Client: This site pairs a helix bearing small hydrophobic side chains with a loop of exposed backbone and charged residues. How does one minibinder satisfy both? The target is the probable cyclic pyranopterin monophosphate synthase of Methanocorpusculum labreanum.

Its sequence is: MPVFTHLNENNEVHMVDVTPKPDVSREATAKGRIYLRPETLAAIAEGRVLKGNVLATAQVAGTLAVKQTWALIPMCHPLPVGGVTIWFEQTDEYIEAFCRVKTYGKTGIEMEALTGVSLSLLTIWDMVKSAEKDEAGQYPVTRIDGISVIEKIKGTPE

The starting binder, 94 residues long, is: GNRRIRITIYIKDNETGEEYPPIPLKFKDMTEEEIEENMDNLLKLLKKLVPSDDVKFRVKINEKDEDLKEMIERVIRKYFGDNVEIEFEFDDDQ

Structure prediction before any mutation:
């Protein structure tokens, strides 16, 4: 049975048909980073941000976003999310976010991992934005980049 | 001050069987009121993530503090109800 992506011969939007594929364990890991001012990075590391615990909030928001990816990315199927792990590594210039997602199913889960990273980083930005703005209300330092899939793992059929 | 509080929250959804990864929190030189506000915002978000009626919490705190324990319990029950199961552990962090 052929697998079609996006459009058929009649130029209609078409969901991918994955019925012929066996269910297998699948895992994807994505990463990205947010650049912040040194004072902001120190406040996050020390737990001094009054609006809330930045990394904990980002972890929870990102996990929620992974579970809602099907509602946000139109061509993604609802997938059974078997596990979401979000973690952070902080440097002197940025915070790097990682999201690993696991499922048992017929399609890859990298879009879910990318969504988790993306929304974790946006949550960090939102929580620290008052500290990141200059006197003109602009963001001279703050940026998100480096969003990518760093690993995909496909298990063997049972 | 140099008071540092570390709290780790573990959640299990008994309806689905899902266990969530630990959620570590750090507070440096914050008043109990400031910590409570932080906890309230986080638990409100956690209820969106785990909307189940049957949830178990395990809360690990780096020092024994009855006022902090009571505040955390109050915030959890605010969003997850009076029947939620909550276990507290008090550790000495190295």
């Amino acid at each position: 049975m052929p697998v079609f992506t996006h459009l058929n011969e009649n130029n209609e939007v078409h969901m991918v048909d994955v019925t012929p594929k066996p269910d297998v364990s699948r895992e994807a890991t994505a990463k990205g980073r947010i650049y912040l001012r040194p004072e902001t990075l120190a406040a996050i590391a020390e737990g001094r941000v009054l609006k809330g615990n930045v990394l904990a909030t980002a972890q929870v928001a990102g996990t929620l976003a992974v579970k809602q990816t099907w509602a946000l990315i139109p061509m993604c199927h609802p997938l059974p999310v078997g596990g979401v792990t979000i973690w952070f590594e902080q440097t002197d210039e940025y915070i790097e976010a990682f999201c690993r997602v696991k499922t048992y199913g017929k399609t890859g889960i990298e879009m879910e991992a990318l969504t988790g990273v993306s929304l974790s980083l946006l949550t960090i930005w939102d929580m620290v934005k008052s500290a990141e703005k200059d006197e003109a209300g602009q963001y001279p330092v703050t940026r998100i980049d480096g969003i990518s899939v760093i690993e995909k793992i496909k298990g063997t059929p049972e | 001050g140099n008071r540092r509080i570390r709290i780790t929250i573990y959640i299990k959804d008994n309806e689905t069987g899902e266990e969530y990864p630990p959620i570590p929190l750090k507070f440096k030189d914050m008043t109990e009121e400031e910590i409570e506000e932080n906890m309230d915002n986080l638990l409100k978000l956690l209820k969106k993530l785990v909307p189940s009626d049957d949830v178990k919490f395990r809360v690990k705190i780096n020092e024994k503090d009855e006022d902090l324990k009571e505040m955390i319990e109050r915030v959890i029950r605010k969003y997850f109800g009076d029947n939620v199961e909550i276990e507290f552990e008090f550790d000495d962090d190295q």

Consultant: Every structure and binding effect here is computed rather than measured. Binder L42, L45, L46 and L49 gather around target V60 on the helix, while a binder strand and binder N38 meet the loop. From here on, substituted residues are the binder's and their partners are the target's.

Client: Take L to Y at position 25 and N to D at position 38. L25 rests on N53 and A56, and N38 hydrogen-bonds to the backbone of L50, G52 and N53.

Consultant: Predicted affinity falls sharply. Y25 loses A56, and D38 loses the L50 bond. Aspartate cannot donate hydrogen bonds as an amide can, which may matter, though tyrosine's bulk could also be responsible.

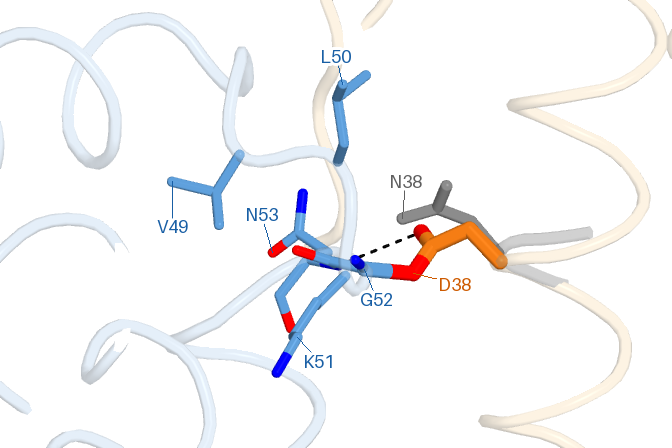
N to D at position 38 beside target V49 to N53, with the old side chain gray, the new one orange and target residues blue. These views use one predicted model apiece and draw its polar contacts as dashes; the discussion ignores those that don't recur across predictions.

Client: What about P to A at position 21 and N to Q at position 38? P21 grazes Q59, V84 and T85, and N38 holds the loop backbone.

Consultant: This comes out ahead in the prediction and becomes the working design. Q38 bonds to the backbone of V49, L50 and N53, and also to the N53 side chain. A21 makes little contact, so the longer amide is the likelier cause.

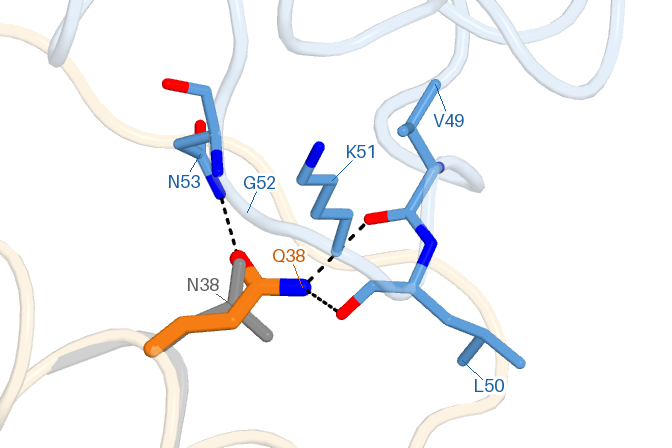
N to Q at position 38, beside target V49 to N53.

Client: Next come P to T at position 22, I to S at position 23, L to K at position 25 and E to I at position 34. The P22 backbone bonds to Q59, I23 and L25 cover A56 and its neighbours, and E34 touches L50.

Consultant: It is a far poorer predicted binder, with no reliable placement on the target. Making the hydrophobic strand residues polar plausibly removes their grip on the helix.

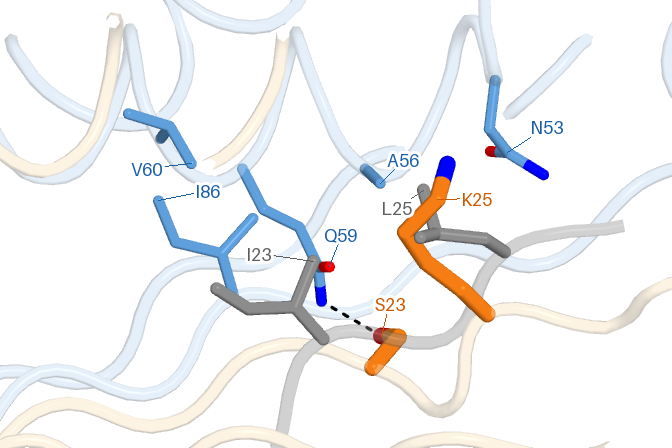
I to S at position 23 and L to K at position 25, near target N53, A56 and V60.

Client: And P to L at position 22 with I to L at position 23? P22 has that Q59 bond, and I23 lies on A56 and V60.

Consultant: The modelled interaction gets weaker. L22 meets V60, while L23 takes over the Q59 bond and reaches L55 and F88. Binder L25 loses A56, suggesting that the strand settles less favorably.

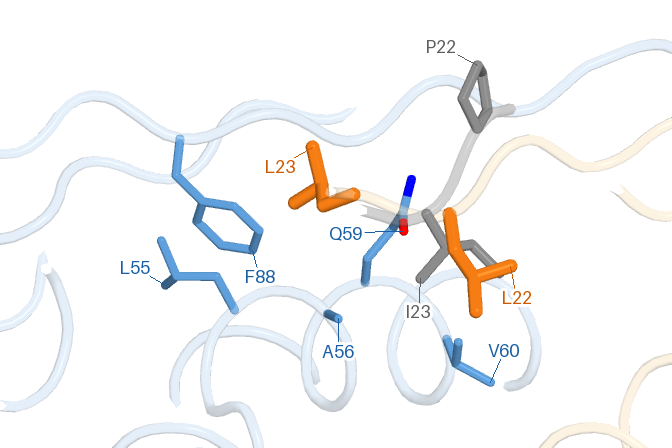
P to L at position 22 and I to L at position 23, near target L55, A56, Q59, V60 and F88.

Client: How about E to S at position 15 and D to N at position 53? Neither loop residue has a steady partner.

Consultant: Predicted affinity is about the same, and the working design stays. The new residues also lack partners, so these charges seem to matter little.

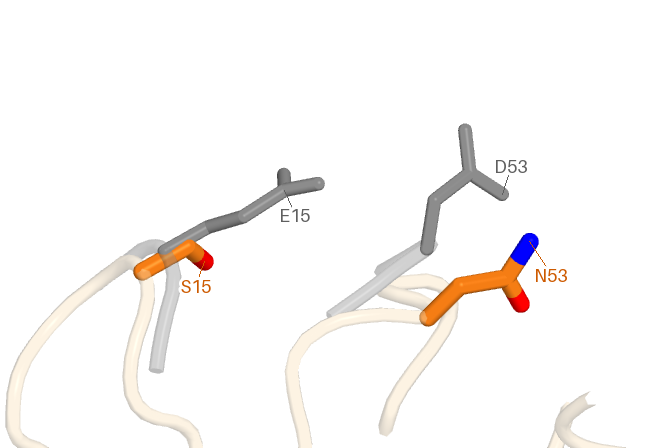
E to S at position 15 and D to N at position 53, with no target residue close enough to draw.

Client: Consider K to N at position 28 and M to L at position 30. K28 has a salt bridge to E46 and a backbone bond to G47, and M30 leans on R48 and L50.

Consultant: The prediction hardly moves, so neither is kept. N28 bonds to the E46 backbone, and L30 only brushes the loop. The salt bridge appears dispensable.

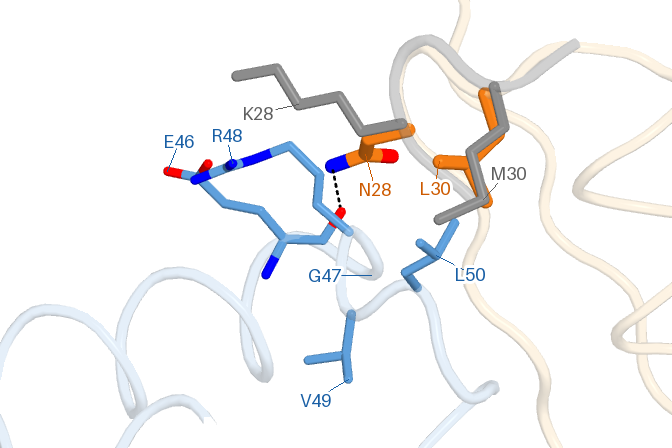
K to N at position 28 and M to L at position 30, beside target E46 to L50.

Client: Now E to Y at position 18, F to H at position 27, M to E at position 30 and Q to V at position 38. E18 pairs with K67, F27 touches N53, and M30 and Q38 hold the loop.

Consultant: That comes out far behind in the prediction. Y18 trades K67 for G83 and V84, while H27 and E30 make scant contact. V38 touches K51 and G52, but its side chain cannot hydrogen-bond, probably one cost among several.

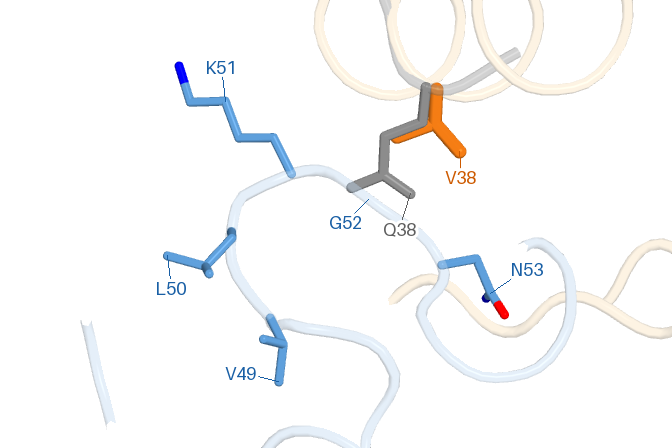
Q to V at position 38, beside target V49 to N53.

Client: What of L to M at position 25, E to F at position 37, N to E at position 41 and E to V at position 63? L25 sits on N53 and A56, N41 skims K51, and the others have no steady partner.

Consultant: Predicted affinity rises, and all four enter the working design. M25 keeps leucine's partners, F37 brushes L50 and K51, and binder L42 gains A56. Flexible methionine may let the surfaces fit more closely, but no substitution is isolated.

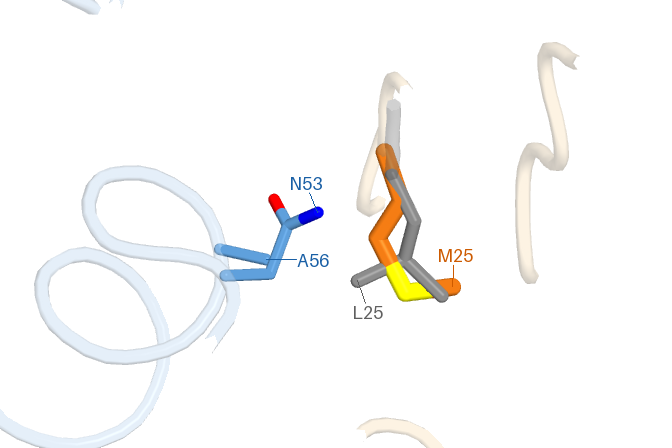
L to M at position 25, against target N53 and A56.

Client: Then K to P at position 26 and M to V at position 30? The K26 backbone bonds to N53, and M30 contacts R48 and L50.

Consultant: The modelled interaction is essentially unchanged, and the working design stands. Both new residues merely graze the target. Binder K28 and Q38 gain bonds to the backbone of E46 and G47 respectively, perhaps offsetting the losses.

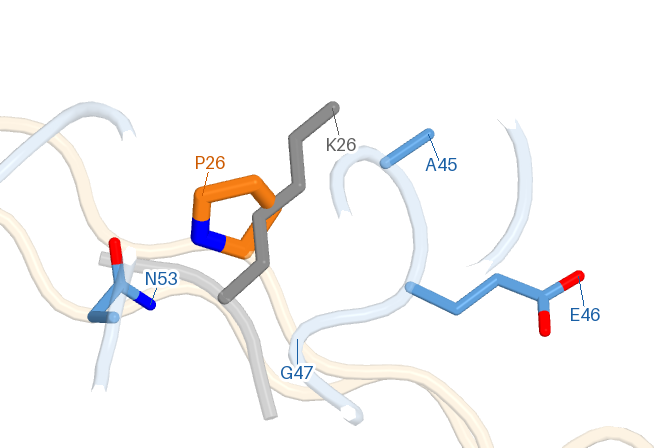
K to P at position 26, near target A45, E46, G47 and N53.

Client: Try A to T at position 21, I to Y at position 23, K to Q at position 26 and F to H at position 27. A21 touches T85, I23 covers A56 and V60, K26 bonds to N53, and F27 skims the loop.

Consultant: Predicted affinity falls a long way. Y23 reaches W87 and F88 but leaves V60, and binder M25 loses A56. The large ring may displace the strand despite its added contacts.

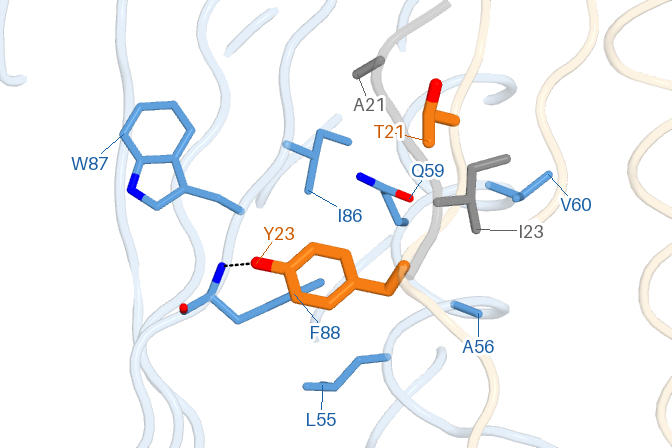
I to Y at position 23 and A to T at position 21, near target A56, Q59, V60, W87 and F88.

Client: What about K to P at position 26 with D to T at position 91? K26 has its N53 bond, and D91 has no steady contact.

Consultant: It is a poorer predicted binder. P26 keeps the backbone bond, while binder I23 loses V60 and binder M25 loses A56. The earlier proline design shares those losses without a penalty, so the contacts don't explain this.

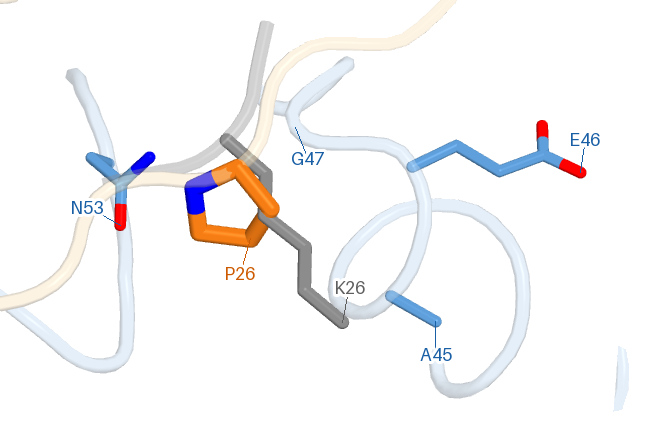
K to P at position 26, beside target A45, E46, G47 and N53.

Client: And E to L at position 34 with F to S at position 37? Both lightly touch L50, and F37 also grazes K51.

Consultant: The two designs are about level in the prediction, so nothing is carried forward. L34 stays marginal and S37 has no steady partner, suggesting that the ring contributes little.

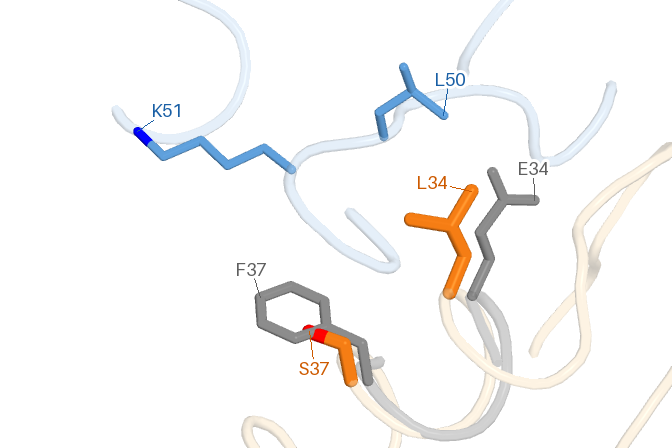
E to L at position 34 and F to S at position 37, near target L50 and K51.

Client: Take K to H at position 26, K to T at position 28, M to Y at position 30 and Q to Y at position 38. The old residues all engage the stretch from E46 to N53.

Consultant: The modelled interaction gets weaker. H26, T28 and Y30 all form hydrogen bonds there, but Y38 bonds to N53 and T57, abandoning V49 and L50. Tyrosine may be too long to take glutamine's place.

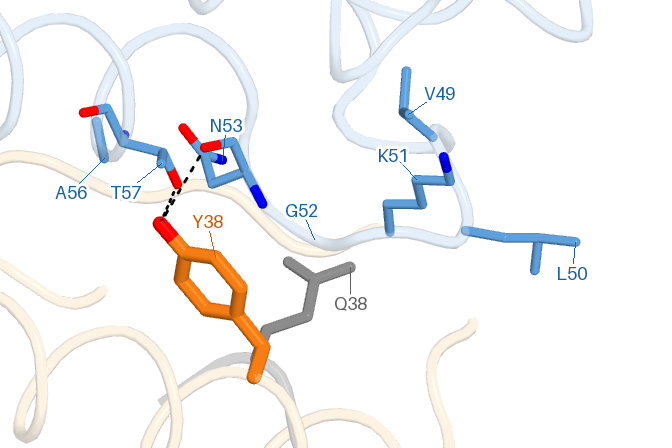
Q to Y at position 38, near target V49 to N53, A56 and T57.

Client: How do M to L at position 25 and F to H at position 37 fare? M25 lies on N53 and A56, and F37 brushes L50 and K51.

Consultant: Predicted affinity holds steady, and the working design remains. L25 has the same partners, and H37 has no lasting ones. Leucine and methionine both seem to suit this spot, which cautions against crediting methionine for the earlier gain.

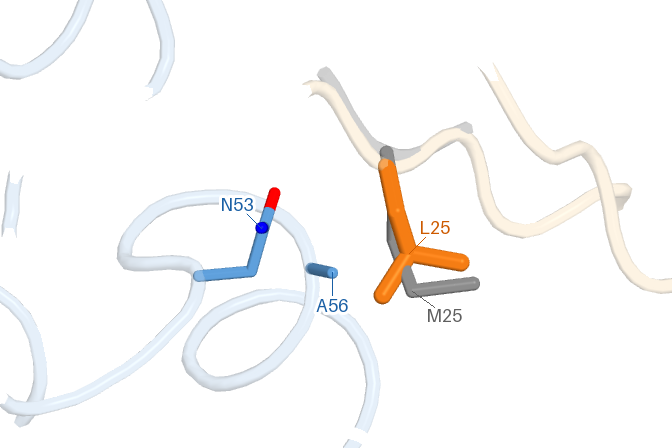
M to L at position 25, against target N53 and A56.

Client: Now I to Y at position 23, K to T at position 26, M to D at position 30 and L to V at position 45. I23 and L45 share V60, K26 bonds to N53, and M30 meets R48 and L50.

Consultant: This is a much poorer predicted binder. The pose shifts, with Y23 again reaching W87 and F88, T26 touching V49, D30 pairing with K51 and V45 adding T57. Tyrosine is again a suspect for unseating the strand.

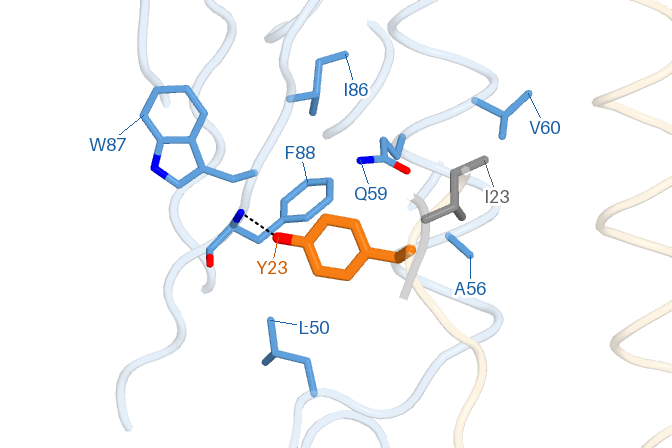
I to Y at position 23, near target L50, A56, Q59, V60, W87 and F88.

Client: What happens with M to D at position 30 and Q to T at position 38? M30 rests on R48 and L50, and Q38 bonds to V49, L50 and N53.

Consultant: It comes out behind in the prediction. D30 touches V49, and T38 touches N53 without hydrogen-bonding. Threonine is polar but probably too short to span the loop.

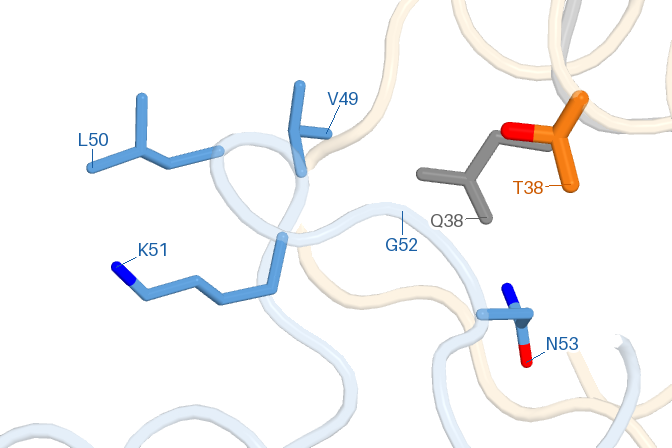
Q to T at position 38, beside target V49 to N53.

Client: And M to V at position 30 with E to Q at position 34? M30 has those same partners, and E34 only skims L50.

Consultant: The modelled interaction gets stronger, making this the working design. V30 makes little contact, but Q34 lies against L50 and bonds to its backbone. Since V30 also appears in a level design, the new amide donor is the likelier contributor.

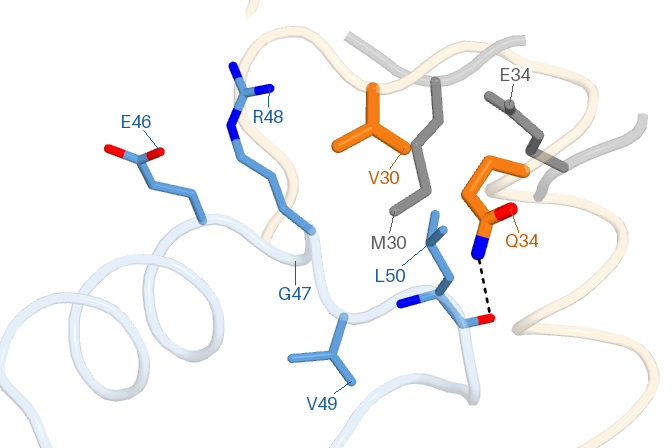
M to V at position 30 and E to Q at position 34, beside target E46 to L50.

Client: Consider D to W at position 29 and Q to L at position 38. D29 has no steady partner, while Q38 now bonds to G47, V49 and N53.

Consultant: Predicted affinity falls steeply, and no dependable bound arrangement emerges. Leucine approaches glutamine's size but lacks its hydrogen bonding, a likely cause, although tryptophan may contribute.

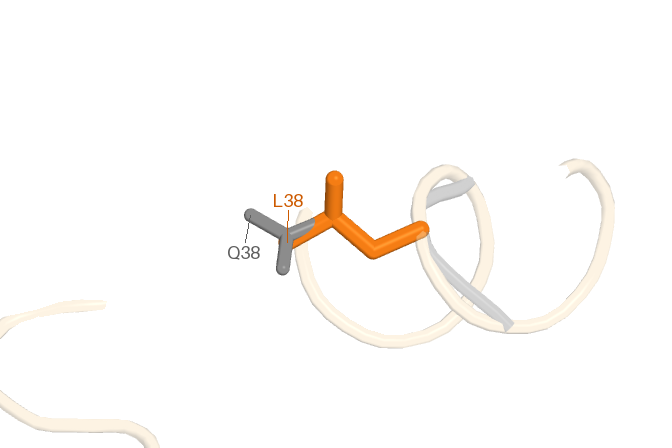
Q to L at position 38, with the old binder laid onto the new pose and no target residue close enough to draw.

Client: Which design is best overall?

Consultant: The one carrying A21, M25, V30, Q34, F37, Q38, E41 and V63. It is a far better predicted binder than the start, with a confidently modelled interface.

Its sequence is: GNRRIRITIYIKDNETGEEYAPIPMKFKDVTEEQIEFQMDELLKLLKKLVPSDDVKFRVKINVKDEDLKEMIERVIRKYFGDNVEIEFEFDDDQ

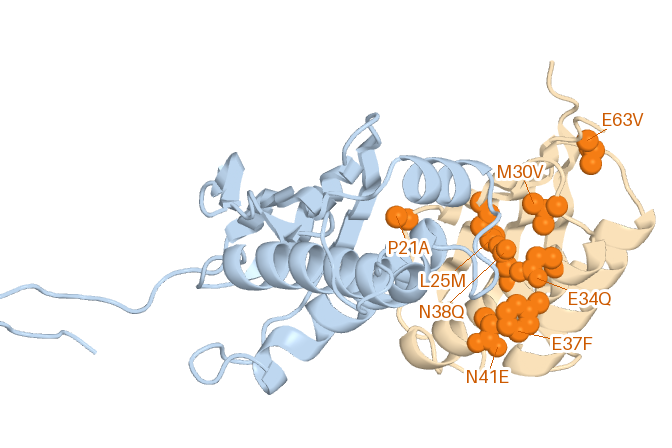
The whole final complex, with the target pale blue, the binder pale orange and side chains that differ from the start as orange spheres.

Client: So what does this target want from a binder?

Consultant: The predictions favor neutral amides facing the loop, with binder Q38 bonding to G47, V49 and N53, and binder Q34 to L50. Against the helix they favor medium-sized hydrophobic side chains: isoleucine at position 23 and methionine or leucine at position 25, both over A56. Binder L42, L45, L46 and L49 still surround V60, and binder E18 pairs with K67, though none is varied alone. Positions 28 and 37 look more tolerant.

The predictions argue against D, V, T, Y or L at position 38, against Y, S or L at position 23, and against Y or K at position 25. Acidic residues at position 30 also appear only in poorer designs. All of these come with other substitutions, so each warning is an inference.